# Mutating a minibinder against a histidine phosphatase family protein

Target sequence: MTDIWLVRHGEAAAAFDQDTDPPLSDLGREQATESAECLSRCVPDDARLLTSPKLRAIQTGEPFAALRKSALDIDRRFIELPSPGALTARKDWIQRVLKGRWSELPESVHDWQHDIVATIQAFQTPTVIFSHFLVINTVAAYMSGEDKVLQCLPANGSVHHLRVDEGSWQWVERGEMLQSV

Starting binder sequence: QKNKDEELTKEDEEFIKLIEELGKDIFPGAKLSMKELINILFGDTLDELYNDGIIDKESLERFRKRYYN

A model of the two together, with the target as the first chain:
Amino acid sequence: MTDIWLVRHGEAAAAFDQDTDPPLSDLGREQATESAECLSRCVPDDARLLTSPKLRAIQTGEPFAALRKSALDIDRRFIELPSPGALTARKDWIQRVLKGRWSELPESVHDWQHDIVATIQAFQTPTVIFSHFLVINTVAAYMSGEDKVLQCLPANGSVHHLRVDEGSWQWVERGEMLQSV
Amino acid sequence: QKNKDEELTKEDEEFIKLIEELGKDIFPGAKLSMKELINILFGDTLDELYNDGIIDKESLERFRKRYYN
């Protein structure tokens, strides 16, 4: 039985002209502090801290890593699902991924999910993972077995706690969601 | 301090309308800001649009000032 916390990174800043990988905004830094407070109440002292290689995810993990005096290790398997660059292909891709059926998506998307799931299944210590919107959704899709990629709207900085026990995956507590009316 | 709206081009307005239509189609019933929509649809950053050549630098600056300010 292994406890896992998935964190959606805080809000990224806009307009670092020189950089394809912007840092957190001021609000994003506040969200990262709030995430650290949430994690400090429930995450055991021996937890491993992992992050996507994106600066916004790294910076979201830094306040908690500092509180614990722990290393924050990069794991590229937790990066967001890649998208095509060209606008026409990007529009079709967005609709296929966010509105379409899981069974109709290309093998590369299934491989991406498989790698994430296999990595989480292999953890032997409590682990915190600072990651992205679709990574949280693909874990939720795996757990639900539904033929949909989009399962939830996790808010920036939200902390989602699951427990993995011999292939049985269970949400302990879901984090804050973006508001639906 | 109240900021003046940046003057958007026709192309900017068409793109914003596209984003709003995608948001309504994909997230029916959700109340998402333009910033949230762009971030979810285009890789969590406004800069992704510019880096992929979807918008030019002038549009990037106008959108940043209007939606991320």

The target was a histidine phosphatase family protein from Gammaproteobacteria. Its site combined nonpolar side chains (Leu87, Ile94, Leu98, Phe133, Leu153), basic ones (Arg8, Arg56, Arg90, Lys99), an alanine-rich loop around Ala14 and the C-terminal tail, Leu178 to Val181. The 69-residue binder had four helices.

Structures and binding outcomes alike came from prediction, and nothing was measured. Each step mutated the parent sequence, meaning the best design up to that point, and was judged against it. Below, target residues are identified as such, and all others belong to the binder.

## 1. R64I

R64I, in helix 4, left predicted affinity essentially unchanged and was not kept. Arg64 had rested against target Ala14 and Ala15, while isoleucine met target Ala14 and Phe16. The arginine was probably contributing through its hydrocarbon stem, a role that an aliphatic side chain could also fill.

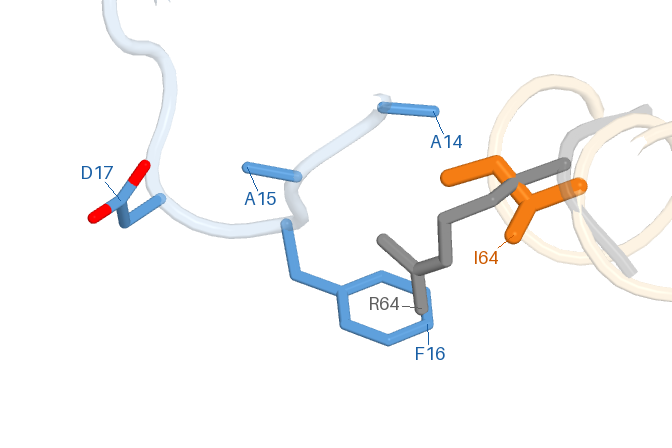
R64I is shown with the old side chain in gray, the new one in orange, and target Ala14, Ala15, Phe16 and Asp17 in blue. Each close-up shows one of several predicted models, with close polar atoms joined by dashes; some don't hold up in repeat predictions, and the text doesn't count them.

## 2. F27M, E48D and K57L

Together, F27M, E48D and K57L were predicted to weaken binding greatly, and the parent sequence stood. The variant could not be placed reliably on the target. Previously, the loop residue Phe27 had lain against target Leu150 and Leu153, Lys57 in helix 4 had paired with target Asp17, and Glu48 in helix 3 had lacked a regular partner. Losing the ring or the salt bridge may have mattered, but the mutations' effects were confounded.

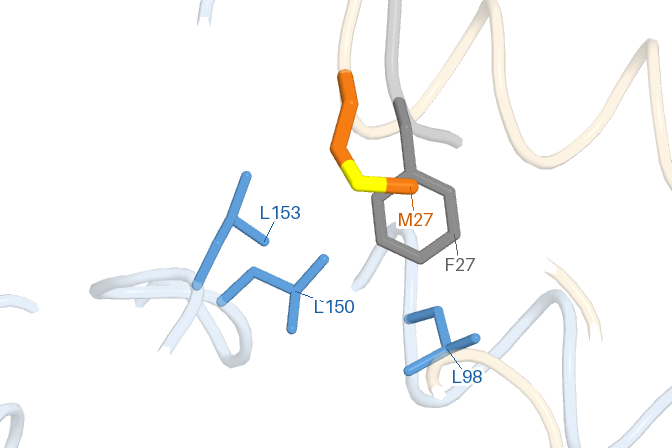
F27M is shown beside target Leu98, Leu150 and Leu153.

## 3. G29D, T45D and Y67F

The predicted effect of G29D, T45D and Y67F was neutral, so none was adopted. Loop position 29 kept its hydrogen bond to target Val181, a bond between backbones that needs no particular side chain. In another loop, Asp45 preserved threonine's contact with target Pro22 but lost that with target Arg56. Position 67, in helix 4, had no lasting contact in either form.

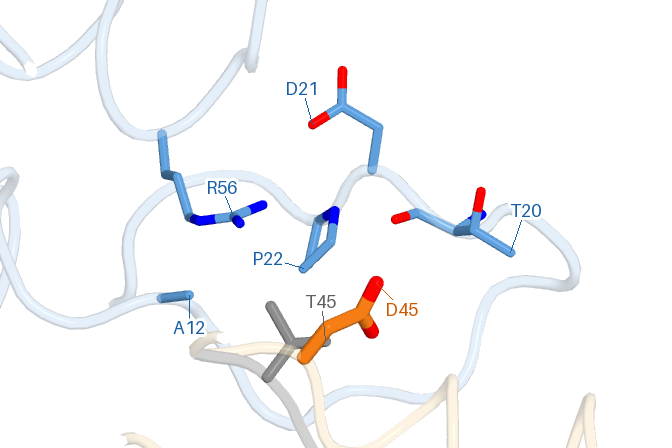
T45D appears with target Ala12, Thr20, Asp21, Pro22 and Arg56.

## 4. D25E

D25E, in helix 1, was expected neither to enhance nor to reduce affinity appreciably, and Asp25 stayed. Glutamate reproduced the hydrogen bond to target Gln95 and the salt bridge to target Lys99, although a backbone hydrogen bond to that lysine disappeared. These flexible partners apparently accommodated a carboxylate at either length.

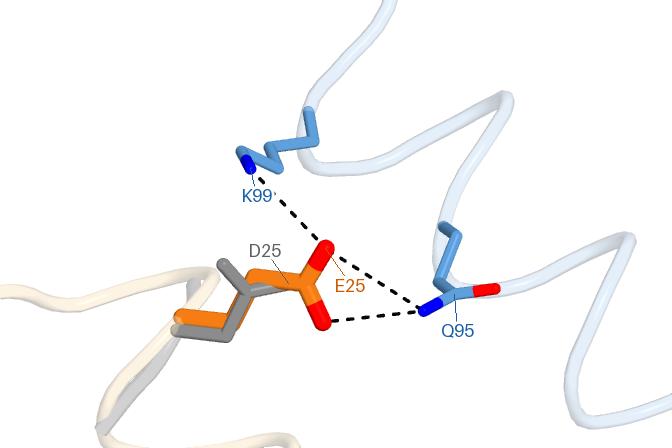
D25E is drawn with target Gln95 and Lys99.

## 5. E36F and I40V

Two mutations in helix 2, E36F and I40V, were predicted to destabilize the complex severely and were discarded. No dependable binding geometry emerged. In the parent sequence, Ile40 had pressed against target Phe133, while Glu36 only grazed target Leu178. The shorter valine may have loosened that nonpolar contact, or the bulky phenylalanine may have fitted poorly where an acid had been.

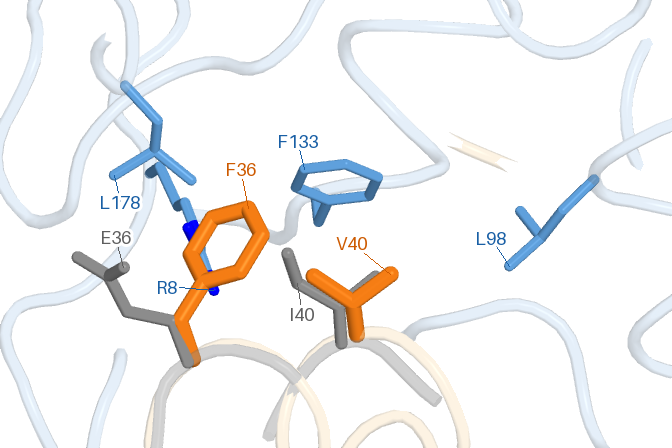
I40V and E36F are overlaid on the earlier design's pose, with target Arg8, Leu98, Phe133 and Leu178.

## 6. F15S

F15S, in helix 1, was expected to reduce affinity and was dropped. Phe15 had merely brushed target Leu87, and serine made no consistent contact. Other interactions shifted in both directions, with Asp44 gaining a salt bridge to target Arg56 and Phe42 losing touch with target Arg90. The ring may have helped position the binder's own helices, which a small polar residue would do poorly.

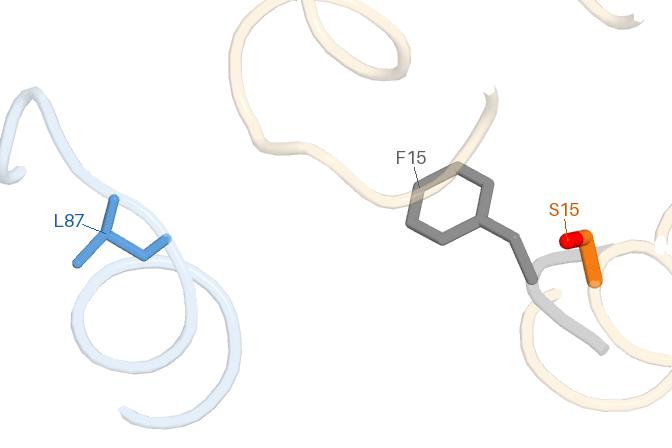
F15S is shown next to target Leu87.

## 7. E48D

For E48D alone, the predicted effect was negative, so glutamate remained in helix 3. Neither acid engaged the target persistently, and the only difference was an added contact between Ile26 and target Lys99. The contacts did not explain the decline, but the result suggested that this conservative mutation contributed to the loss in step 2.

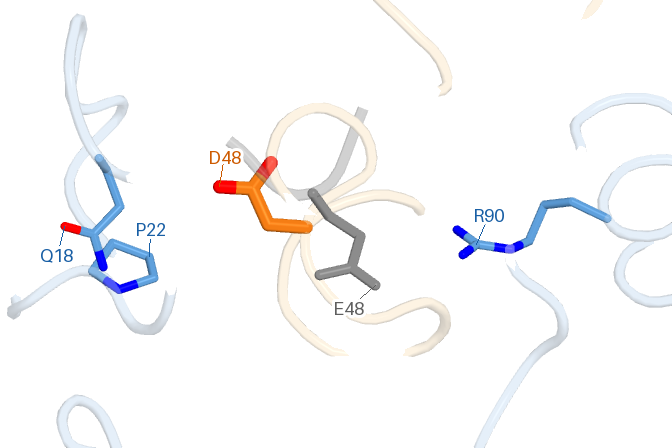
E48D appears with target Gln18, Pro22 and Arg90.

## 8. G29A, E48M and D52R

G29A, E48M and D52R were jointly predicted to weaken binding and were set aside. The variant's placement was uncertain. Asp52, in helix 3, had touched target Gly85 and formed a salt bridge with target Arg90, so arginine plausibly turned attraction into repulsion. Position 48 was already sensitive, however, and may have shared responsibility. Position 29 had accepted a side chain in step 3.

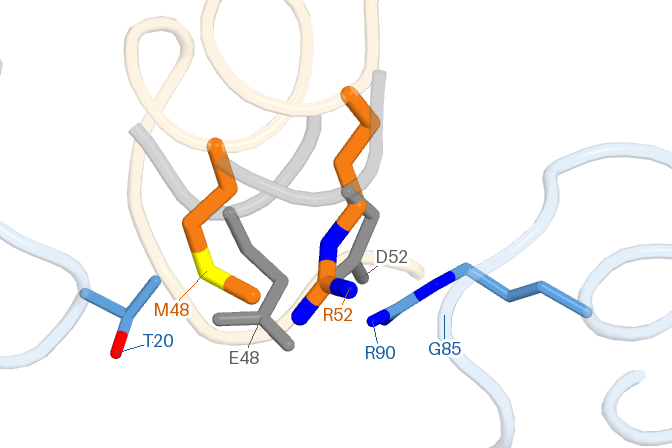
D52R and E48M are drawn with target Thr20, Gly85 and Arg90.

## 9. D5N, A30K and K35P

D5N, A30K and K35P were predicted to strengthen binding, and the variant became the parent sequence. In the loop after helix 1, Ala30 had only skimmed the target's tail, whereas lysine hydrogen-bonded to target Ser180 and the backbone of target Leu178. Pro35, in helix 2, gave up a salt bridge to target Glu11, and position 5, near the N terminus, remained without a partner.

Meanwhile, Glu36 replaced Asp44 in pairing with target Arg8, and Asp44 left target His9. A better hold on the tail was a plausible source of the gain, though no mutation was tested alone.

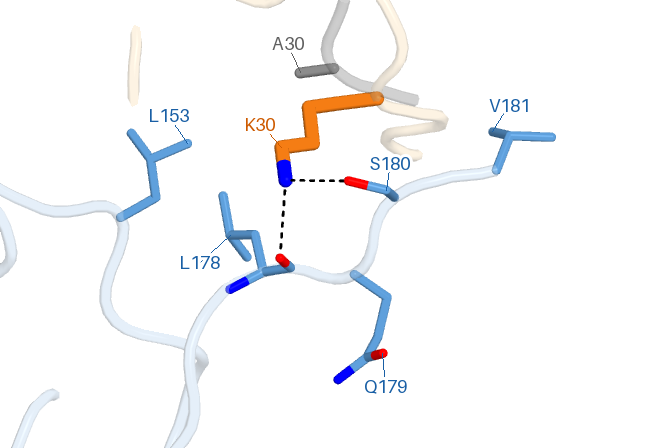
A30K is shown with target Leu153 and the target stretch from Leu178 to Val181.

## 10. N39I and G43A

A sharp reduction in affinity was expected from N39I with G43A, and neither was retained. The complex could not be modelled with confidence. Asn39, in helix 2, had hydrogen-bonded to target Arg8, as the backbone of the loop residue Gly43 had to target Arg56. Isoleucine's side chain cannot accept a hydrogen bond, and alanine may have crowded or distorted the turn. Either could account for the loss.

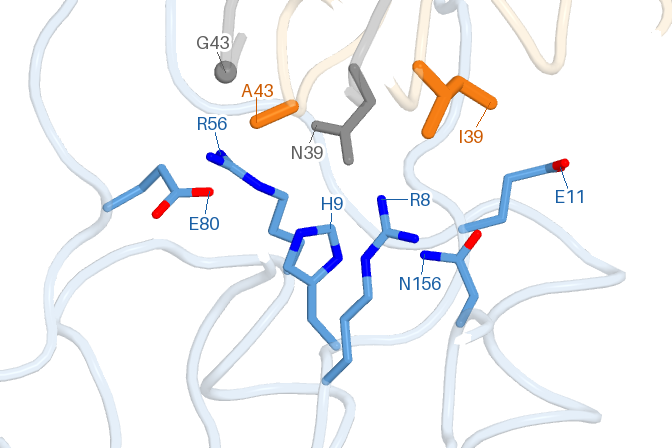
N39I and G43A appear among target Arg8, His9, Glu11, Arg56, Glu80 and Asn156.

## 11. K31M and T45L

The loop mutations K31M and T45L had a strongly negative predicted effect and were rejected. With no trustworthy arrangement for the variant, only the old contacts offered clues: Lys31 against target Val181, and Thr45 against target Pro22 and Arg56. Since position 45 had tolerated aspartate, leucine may have been too large or too nonpolar, although an effect of Met31 could not be excluded.

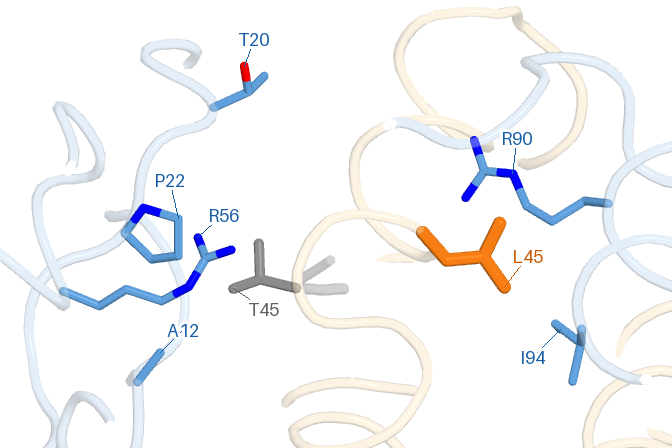
T45L is overlaid on the earlier design's pose, with target Ala12, Thr20, Pro22, Arg56, Arg90 and Ile94.

## 12. D47N

D47N, in helix 3, was predicted to stabilize the complex and was carried forward. Asparagine kept aspartate's hydrogen bond to the backbone of target Ala15, added one to the backbone of target Gln18, and settled against target Gln18 and Pro22. An amide can both donate and accept hydrogen bonds, whereas a carboxylate only accepts, which probably made it the better match for this loop's exposed backbone.

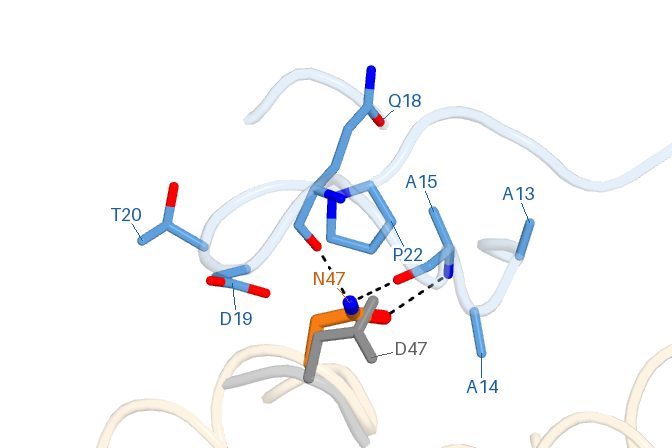
D47N is drawn with target Ala13 to Ala15, Gln18 to Thr20, and Pro22.

## 13. K30Y and D44E

K30Y and D44E, both in loops, were expected to enhance affinity and entered the parent sequence. Tyr30 gave up lysine's hydrogen bonds, kept a contact with target Leu153 and spread across target Leu178, Gln179 and Ser180. Glu44 maintained the salt bridge that Asp44 had by then formed with target Arg90. Phe15 and Leu18 also closed onto target Leu87. The broad aromatic surface offered a likely explanation, but the longer acid may also have helped.

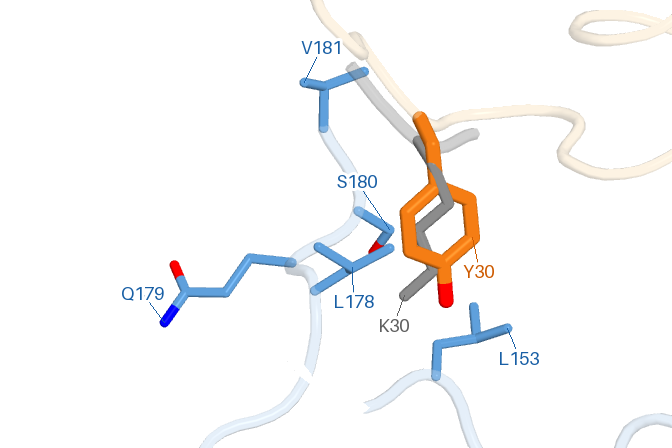
K30Y is shown with target Leu153, Leu178, Gln179, Ser180 and Val181.

## 14. Y30W

With Y30W, predicted binding stayed about level, and tyrosine was kept. Tryptophan covered the same target residues and added a hydrogen bond to the backbone of target Leu178. Tyrosine seemingly supplied most of the useful surface at this loop position already, and the extra bond brought no evident benefit.

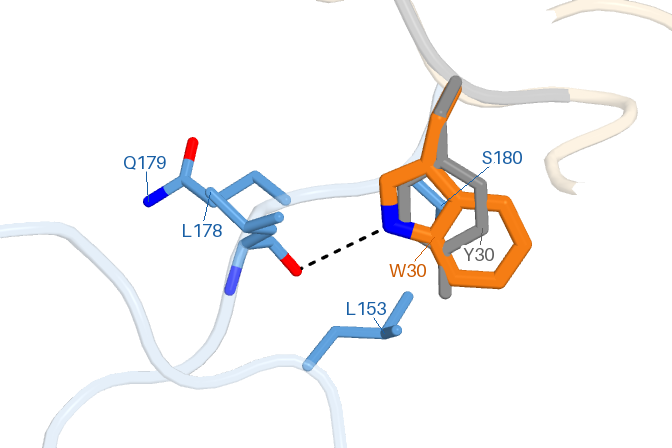
Y30W appears beside target Leu153, Leu178, Gln179 and Ser180.

## 15. L22Y, K31G and D52E

The combination of L22Y, K31G and D52E was predicted to weaken binding substantially and went no further. In helix 1, Tyr22 retained leucine's contacts with target Ile94 and Gln95 and added a hydrogen bond to the backbone of target Lys91. Gly31 nearly lost touch with target Val181, while Glu52 still paired with target Arg90 but no longer nestled against it. Leu46 and Asn47 also lost contacts with the target's alanine-rich loop. A floppier loop or larger side chains may have shifted the binder enough to outweigh the new bond.

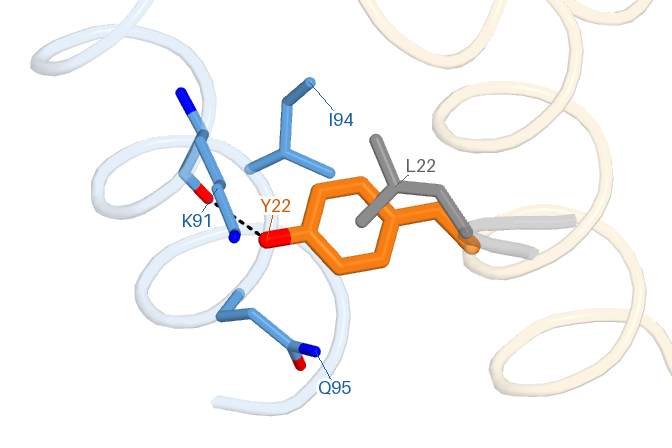
L22Y is drawn with target Lys91, Ile94 and Gln95.

## 16. D25G, I54P and R64P

D25G, I54P and R64P were predicted to destabilize the complex greatly, leaving the parent sequence in place. Gly25 forfeited the polar bonds to target Gln95 and Lys99. Pro54, in the loop after helix 3, lost isoleucine's contacts with target Ala86, Leu87 and Arg90, and Pro64 lost those with target Ala14 to Phe16. Glycine and proline also disfavor helices, so damage to helices 1 and 4 may have compounded these losses.

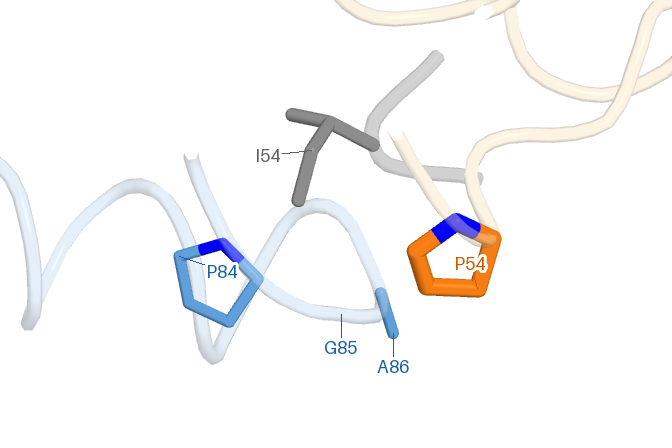
I54P is shown with the old binder overlaid on the new pose, alongside target Pro84, Gly85 and Ala86.

## The resulting design

The best design came from step 13. It carried D5N, A30Y, K35P, D44E and D47N, had a confidently modelled interface, and was predicted to bind far more strongly than the starting binder.

Final binder sequence: QKNKNEELTKEDEEFIKLIEELGKDIFPGYKLSMPELINILFGETLNELYNDGIIDKESLERFRKRYYN

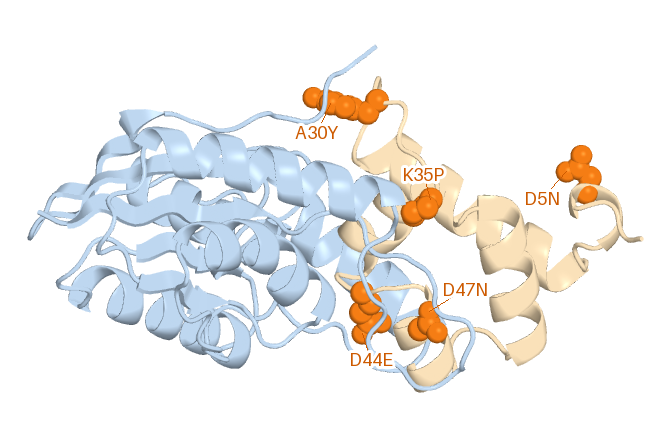
The whole final complex is shown with the target in pale blue, the binder in pale orange and the side chains that differ from the start as orange spheres.

## What the target wants from a binder

The predictions favored an aromatic residue, tyrosine or tryptophan, at position 30 against the target's tail, and a neutral amide at 47 against the backbone of its alanine-rich loop. Only the gain from D47N was isolated.

Nonpolar contact in the final model rested on Phe15, Leu18, Leu22, Ile26, Leu41, Phe42 and Ile54 along the target helix bearing Leu87, Ile94 and Leu98. Phe27 covered target Leu150 and Leu153, and Ile40 met target Phe133. Acids complemented the basic groups: Asp25 (for which glutamate also served) with target Lys99, Glu36 with target Arg8, Glu44 and Asp52 with target Arg90, and Glu48 with target Lys54 and Arg56.

The predictions disfavored serine at 15 and aspartate at 48, each tested alone. Less certainly, because those mutations came in groups, they favored keeping Phe27, Lys31, Glu36, Asn39, Ile40, Gly43 and a small polar residue at 45. On the same grounds, they argued against added bulk at 22, a positive charge at 52, glycine at 25 and proline at 54 or 64.